The target is the tRNA threonylcarbamoyladenosine biosynthesis protein TsaE, from the Terrabacteria group.

Target sequence: METYQLRNEAETISFGERIGAFLKPNDVIILDGDLGAGKTTLTKGIAKSLGIQRYVKSPTYTIVHEYRDGRIPLFHIDAYRLEEGGADDIGFDEYFDGNGVMVVEWPQYIEEYLPEEYLKIALDLNSDNTQRFLTVEPNGARYEKIEQAIEDEVNGR

Starting minibinder sequence: SPRALRSRQMDIARAIRHASGAEIERRAREHGRYVAGLTDPQEIEEGLHFLRFLYRLAAKRAREEQ

The predicted pose of the binder on its target:
């Protein structure tokens, strides 16, 4: 588990691009962070690395947003509003086996559908919101390899 | 803090992944006491939202167990 300081929006996008370069079909990323911590900006970087031309959340009330115009599909899942029900109707198993990359927010509402292994990215602001930090927390052997590859690239190795 | 609340809620979600309706309801009551101690309005809203989810899931699982 490694923590990195991000000085601005451009560094957040670049870190997302770095993560995206190591992703393969069916990889799962869990995003943890407060509003304004940079989750959307990081996801734009991931999408850019996948060759997605325009990363824009749909204005509809869909739980899953699909972006299929890159080299690997991106499935963005925002489960916050599942209190209204309908989780069983979404077909999350189809997405988890859908040969795309999953980016998941609010995973507690769909925990029974999540795989045992995933890459957690925590985004934090310090107490006065002047410094931004990104923590990479791998869960599983594949994601430990991704973490190591990211660390090696950051250190110029 | 919002991060502490989310971490607690994620732990609960993992623990109830295959739990009975009765177990989910017991955990919901315990979490309700935690939420009752919160003072930040955004944390209270998120806590109440998760409590509603837990009670609805508990009821759903109790029906499926019959």
């Amino acid at each position: 588990m490694e923590t990195y300081q991000l000085r601005n929006e451009a560094e957040t996008i670049s870190f997302g691009e770095r993560i995206g370069a190591f992703l393969k079909p069916n990889d799962v990323i869990i995003l943890d962070g407060d509003l304004g911590a940079g989750k959307t900006t990081l996801t734009k970087g991931i999408a850019k690395s996948l060759g997605i031309q325009r990363y824009v959340k749909s204005p509809t009330y869909t739980i899953v947003h699909e972006y299929r115009d890159g080299r690997i599909p991106l499935f963005h899942i925002d489960a916050y509003r599942l209190e209204e029900g309908g989780a069983d109707d979404i077909g999350f198993d189809e997405y988890f086996d859908g040969n795309g990359v999953m980016v998941v927010e609010w995973p507690q509402y769909i925990e029974e559908y999540l795989p045992e292994e995933y890459l957690k990215i925590a985004l934090d602001l310090n107490s006065d919101n002047t410094q931004r930090f990104l923590t990479v927390e791998p869960n599983g052997a594949r994601y430990e390899k991704i973490e190591q590859a990211i660390e090696d690239e950051v250190n110029g190795r | 803090s919002p991060r502490a609340l989310r971490s607690r809620q994620m732990d609960i979600a993992r623990a109830i992944r295959h739990a009975s309706g009765a177990e989910i309801e017991r955990r919901a009551r315990e979490h309700g006491r935690y939420v009752a101690g919160l003072t930040d309005p955004q944390e209270i809203e998120e806590g109440l939202h998760f409590l509603r989810f837990l009670y609805r899931l508990a009821a759903k699982r109790a029906r499926e167990e019959q």

All structures here are computed, and each change in binding reflects a model's prediction for that variant rather than a measurement.

The first design combines R6W and A13L and is predicted to bind far worse than the starting sequence, which serves as the baseline. Both positions lie in binder helix 1. In the baseline, Arg6 forms a salt bridge with target Asp34 and a hydrogen bond to the backbone of Gly33, while Ala13 rests against target Gln108 and Glu111. The variant cannot be placed reliably on the target. Tryptophan removes a complementary charge and leucine may crowd a close contact, but this pairing does not separate the two effects.

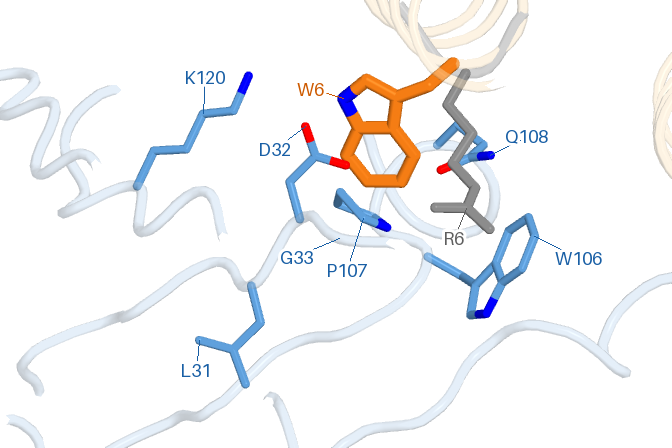
R6W overlaid on the baseline pose near target Asp32, Gly33 and Trp106, with the old side chain in gray, the new one in orange and target residues in blue. Throughout, dashed lines are the polar contacts of just the one model drawn; the discussion ignores those that don't recur across predictions.

F53L, in binder helix 3, gives a large predicted loss. Phe53 packs against target Tyr109 in the baseline, whereas the leucine variant has no dependable bound arrangement. Since leucine is also hydrophobic, the result suggests that the flat shape or reach of the aromatic ring matters here.

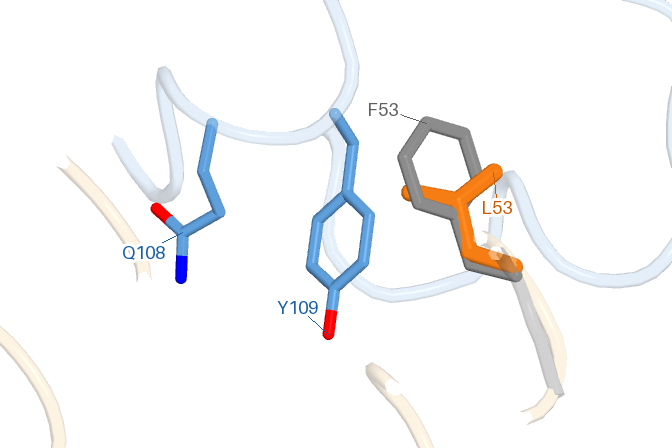
F53L overlaid on the baseline pose, beside target Gln108 and Tyr109.

Pairing R14K with F53L also comes out far behind in the prediction. Binder Arg14, in helix 1, lies against target Glu111, forms a salt bridge with it and hydrogen-bonds to Tyr118. Lysine retains the charge but lacks the broad guanidinium group that can engage several partners. The complex is again uncertain, and because F53L does this alone, the effect of R14K remains unknown.

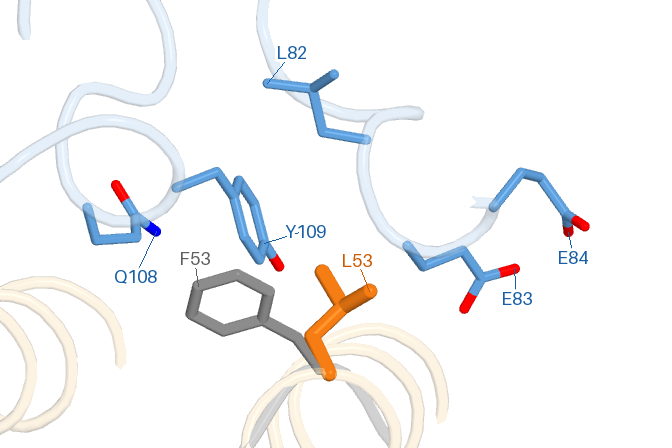
The F53L edit of this pair, overlaid on the baseline pose near target Glu83, Gln108 and Tyr109.

The F53V design is predicted to bind much worse, and the model finds no convincing placement for it. Valine is shorter than leucine and branches close to the backbone, so it probably cannot cover target Tyr109 as the phenyl ring does. Neither aliphatic residue substitutes for binder Phe53.

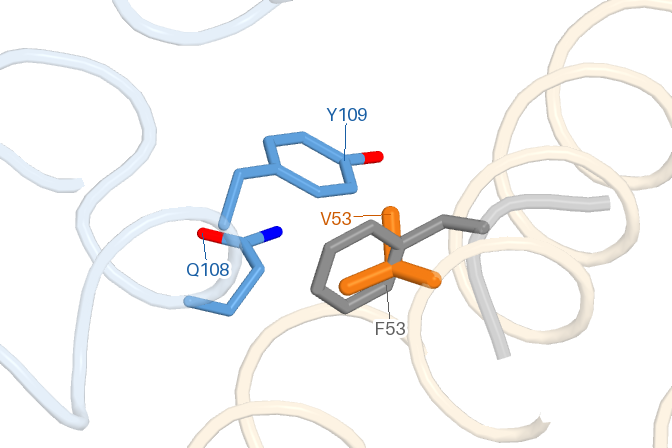
F53V, shown with target Gln108 and Tyr109.

H49F is predicted to be strongly damaging. In helix 3 of the baseline, His49 packs against target Tyr80 and Tyr109 and hydrogen-bonds to the Tyr80 backbone. Phenylalanine keeps a ring but is larger and has no nitrogen to make that bond. With no trustworthy complex to inspect, the loss of a compact, polar ring is a plausible but unconfirmed cause.

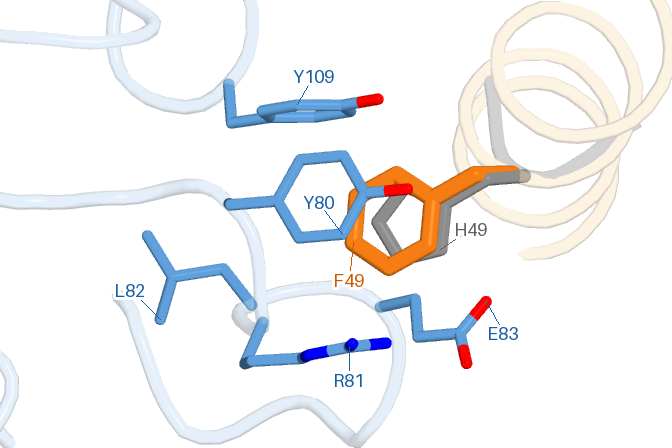
H49F overlaid on the baseline pose, with target Tyr80, Glu83 and Tyr109.

With R17L, the design falls far behind in the prediction. Binder Arg17, in helix 1, hydrogen-bonds to the backbones of target Glu111 and Leu114, leans on Glu112 and forms a salt bridge with Glu116. Leucine can supply neither the hydrogen bonds nor the charge, and the variant's position on the target is unresolved. This acidic patch appears to need a long, positively charged donor.

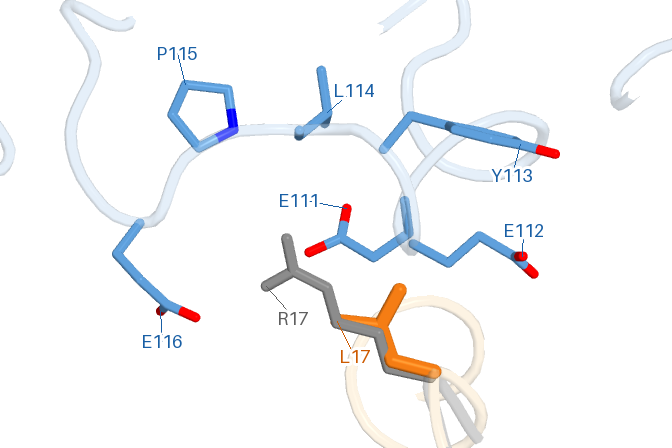
R17L overlaid on the baseline pose, near target Glu111, Glu112, Leu114 and Glu116.

P2L together with E25L produces a large predicted gain. Pro2, at the start of binder helix 1, packs against target Asp34, which Leu2 only grazes. Position 25, in helix 2, makes no persistent target contact as either residue. Elsewhere, binder Met10 gains packing against target Glu111, and Arg17 adds a salt bridge to Glu111 and a hydrogen bond to the Glu112 backbone. Binder Arg61 loses its salt bridge to Glu112.

The contacts at the edited positions do not explain the gain. An indirect effect on the binder's fold or seating is possible, and neither edit can be credited alone. Both are carried forward in the new baseline.

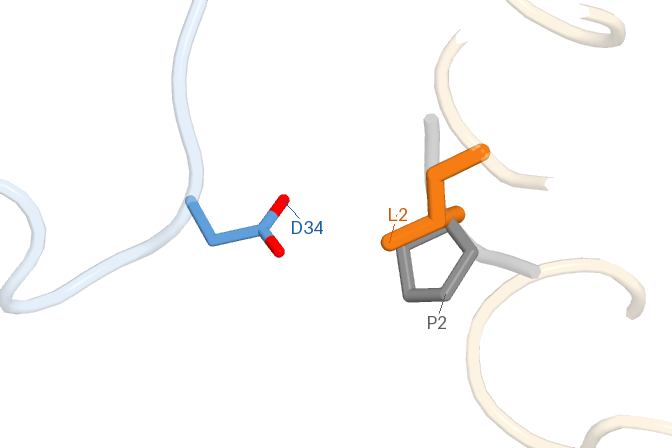
P2L, shown beside target Asp34.

The design carrying E46D and F53M, both in helix 3, is predicted to bind far worse than this baseline. Binder Glu46 packs on target Trp106, close to the like charge of Asp34. The shorter Asp46 keeps the Trp106 contact and both packs against and hydrogen-bonds to Tyr80. Met53 still meets target Tyr109 but lacks the contact that Phe53 makes with Glu83 in this baseline. Binder Arg6 and Gln9 gain packing on target Trp106 and Gln108, respectively, while His49 loses a hydrogen bond to Tyr109. Removal of the ring at position 53 would fit the earlier losses, although E46D may also contribute.

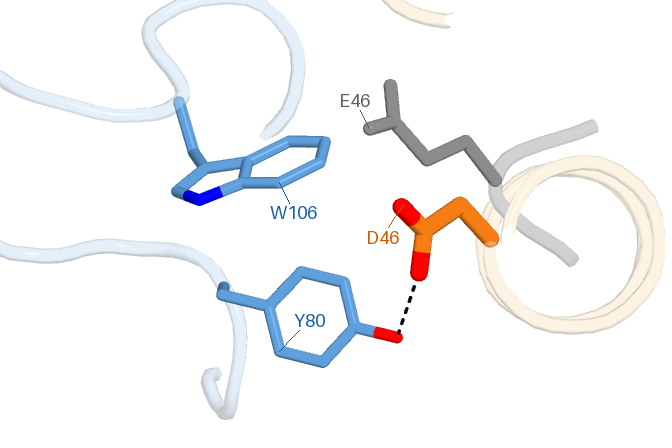
E46D, shown with target Tyr80 and Trp106.

Q42R is predicted to be tolerated, with essentially no change in binding. Gln42, in binder helix 3, has no regular partner on the target, whereas Arg42 forms a salt bridge with target Asp34. An exposed ion pair may gain little over the same charges interacting with water, which could explain the neutral result. The edit is not retained.

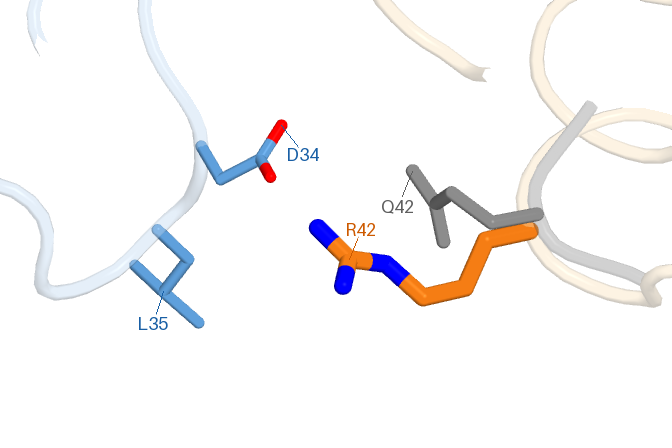
Q42R, shown with target Asp34 and Leu35.

Combining F53W and K60L in helix 3 leads to a predicted loss. Binder Trp53 maintains packing against target Tyr109 but not Glu83. Leu60 gives up the salt bridge from Lys60 to target Asp88 and only brushes Glu84 and Gly85. In helix 1, Arg6 picks up a hydrogen bond to the target Gly33 backbone, and Arg17 loses its bond to the Glu112 backbone. Either the bulkier ring or the missing charge beside an acidic surface could account for the decline.

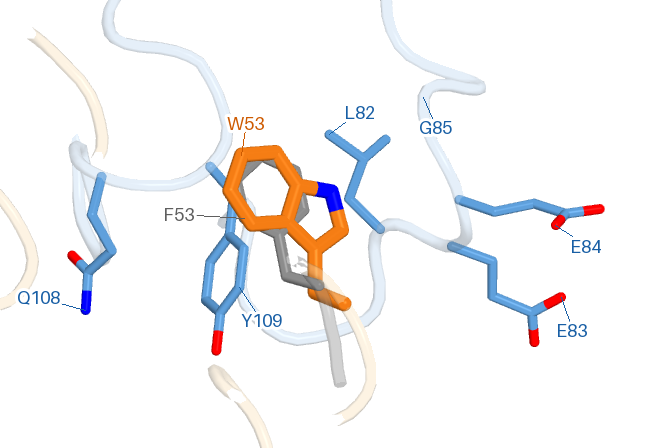
F53W, shown with target Glu83, Glu84, Gln108 and Tyr109.

F50K is predicted to be highly damaging. Phe50, in binder helix 3, packs against target Gln108 and Tyr109, and its backbone hydrogen-bonds to Tyr109. Lys50 still contacts Tyr109 but exchanges the other interactions for a hydrogen bond to the Gln108 backbone. Binder His49 also loses its hydrogen bond to Tyr109, and Arg17 its bond to the Glu111 backbone. Although the target face is acidic, this central site appears to favor a broad nonpolar ring over a flexible, charged chain.

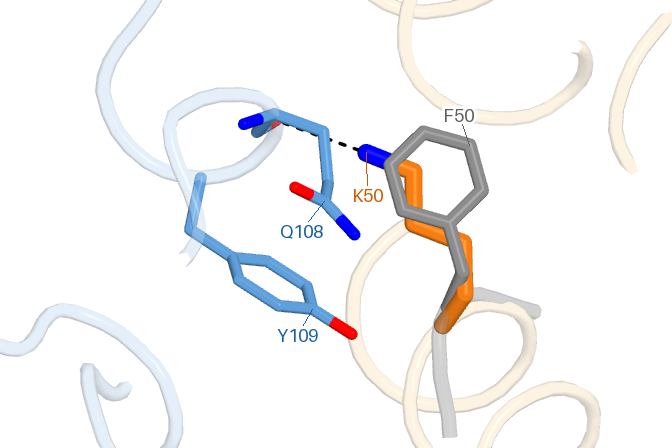
F50K, shown with target Gln108 and Tyr109.

The L57K design comes out ahead in the prediction. Leu57, farther along binder helix 3, makes no lasting contact with the target, but Lys57 reaches target Glu112 and forms a salt bridge. Binder Gln9 gains packing on target Gln108, while Arg17 loses its hydrogen bond to the Glu112 backbone. The benefit probably comes from pairing a charge with Glu112 without sacrificing any interface packing at position 57. L57K joins P2L and E25L in the baseline.

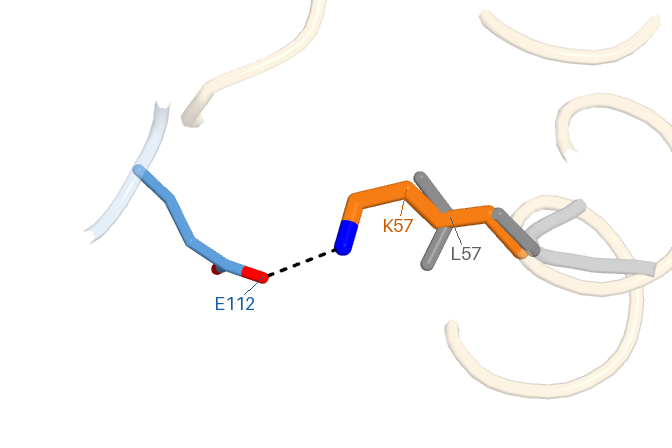
L57K, shown with target Glu112.

S7D leaves predicted binding about the same. Ser7, in binder helix 1, does not consistently touch the target. Asp7 forms a salt bridge with target Lys120 but also sits close to the negatively charged Asp32. The attraction and repulsion may roughly cancel, and the baseline keeps serine.

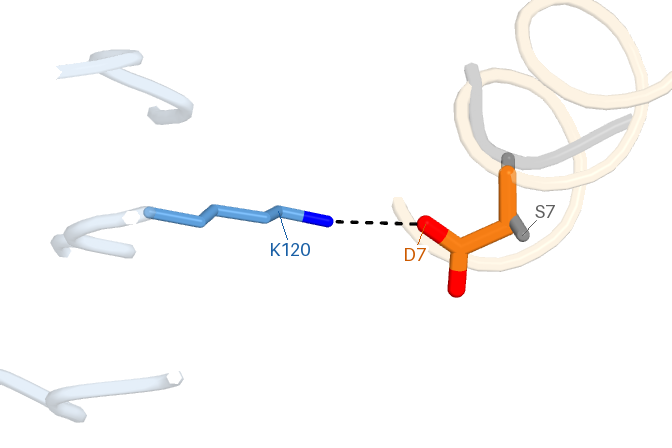
S7D, shown with target Lys120.

A13L on its own is predicted to bind far worse. The methyl group of binder Ala13 fits against target Gln108 and Glu111, and with leucine in its place no reliable complex emerges. Helix 1 probably approaches the target too closely here to accommodate a larger side chain. This edit could therefore have been enough to cause the loss in the first design, leaving the effect of R6W undetermined.

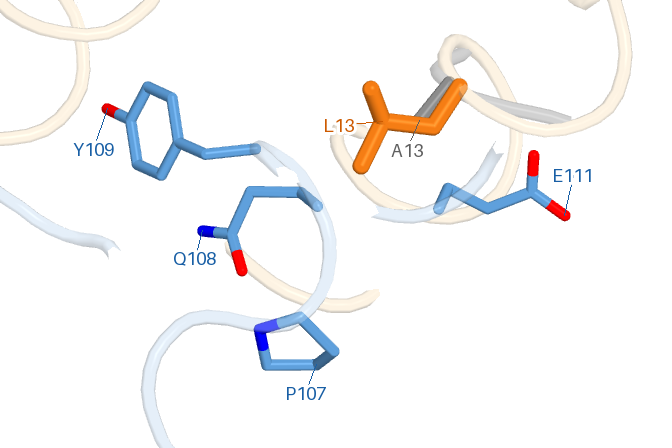
A13L overlaid on the baseline pose, near target Pro107, Gln108 and Glu111.

S7D combined with D40S is predicted to be neutral. Binder Asp7 again pairs with target Lys120 while lying near Asp32. Position 40 is in a binder loop and stays clear of steady target contact as either aspartate or serine. Binder His49 loses its hydrogen bond to the target Tyr80 backbone without an evident penalty, suggesting that this bond alone does not explain the importance of the histidine. Neither edit is carried forward.

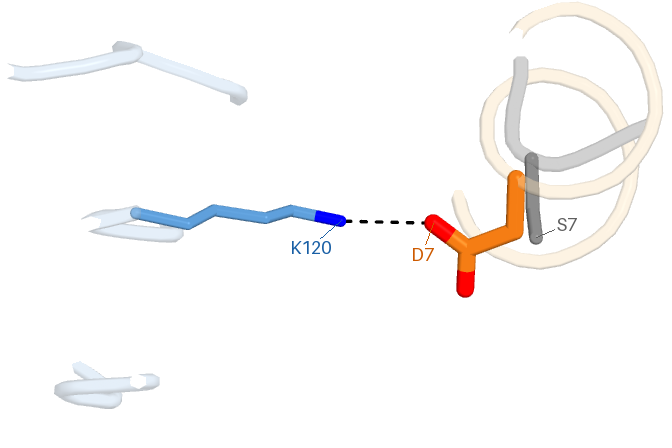
The S7D edit of this pair, shown with target Lys120.

A13H with H49Y gives a large predicted loss. Histidine adds bulk where binder Ala13 meets target Gln108 and Glu111. Tyrosine enlarges His49, which in the baseline packs against target Tyr80, Glu83 and Tyr109 and hydrogen-bonds to Tyr109 and the Tyr80 backbone. The variant has no well-defined binding mode. Crowding at either site would agree with the A13L and H49F results, but the two contributions cannot be separated.

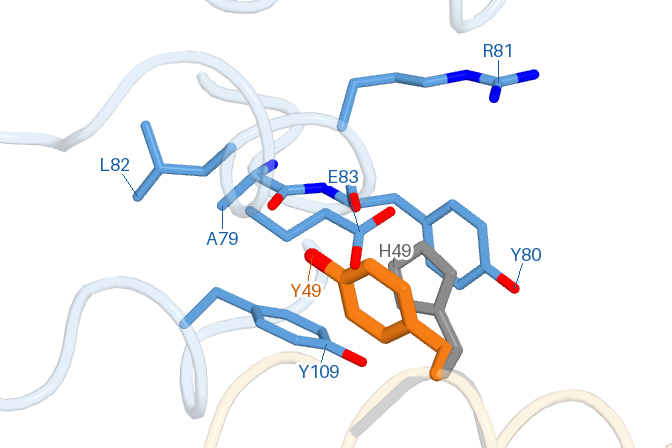
H49Y overlaid on the baseline pose, with target Tyr80, Glu83 and Tyr109.

The pair R3H and F53Y is predicted to be tolerated, finishing about level with the baseline. Arg3, in binder helix 1, forms salt bridges with target Asp124 and Glu137, whereas His3 loses them and makes only marginal contact with Asp32. Binder Tyr53 preserves packing on target Tyr109 and adds contact with Glu83, while Gln9 no longer packs on Gln108. Tyrosine's acceptance fits a preference for a six-membered aromatic ring at position 53. The Arg3 salt bridges may be dispensable, or F53Y may offset their loss. The baseline is unchanged.

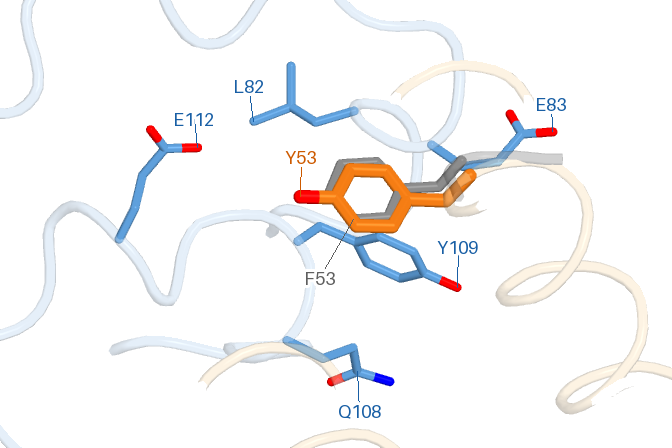
F53Y, shown with target Glu83, Gln108, Tyr109 and Glu112.

The best design overall carries P2L, E25L and L57K. It is predicted to bind far better than the starting sequence, and its interface is modelled with confidence.

Final sequence: SLRALRSRQMDIARAIRHASGAEILRRAREHGRYVAGLTDPQEIEEGLHFLRFLYRKAAKRAREEQ

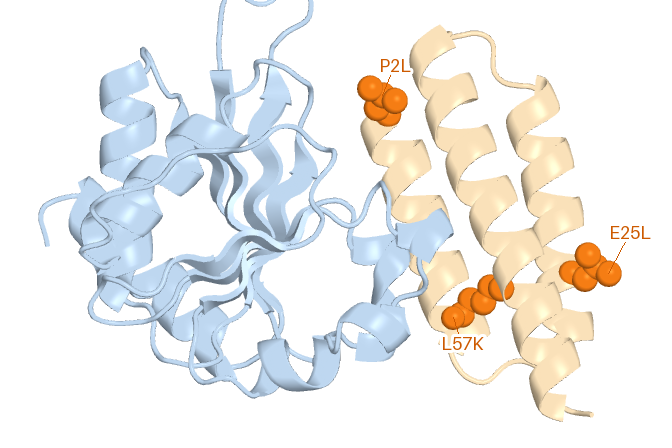
The final complex, with the target in pale blue, the binder in pale orange and the side chains that differ from the start as orange spheres.

The predictions favor a binder whose helices 1 and 3 fit closely around target Gln108, Tyr109 and Glu111. In helix 3, this means a compact, polar histidine at position 49 against target Tyr80 and Tyr109, phenylalanine at 50, and phenylalanine or possibly tyrosine at 53. In helix 1, position 13 is best kept as small as alanine. Binder Gln9, Met10 and Glu46 add packing against the target stretch from Trp106 to Glu111, although their individual importance is not established.

Around this center, the predictions favor long, basic side chains facing the target's acidic residues. The clearest cases are binder Arg17, at target Glu111 and the nearby backbone, and Lys57, at Glu112. Binder Arg6, Arg14 and Lys60 engage target Asp32 and Asp34, Glu111, and Asp88, respectively, but none is tested alone. Leu2 and Leu25 are favored as a pair for reasons the contacts leave open. New salt bridges from positions 7 and 42 bring no predicted benefit. The changes to avoid are added bulk at 13, larger rings at 49, aliphatic residues at 53, a hydrophobic replacement for Arg17, and a charged chain in place of the ring at 50.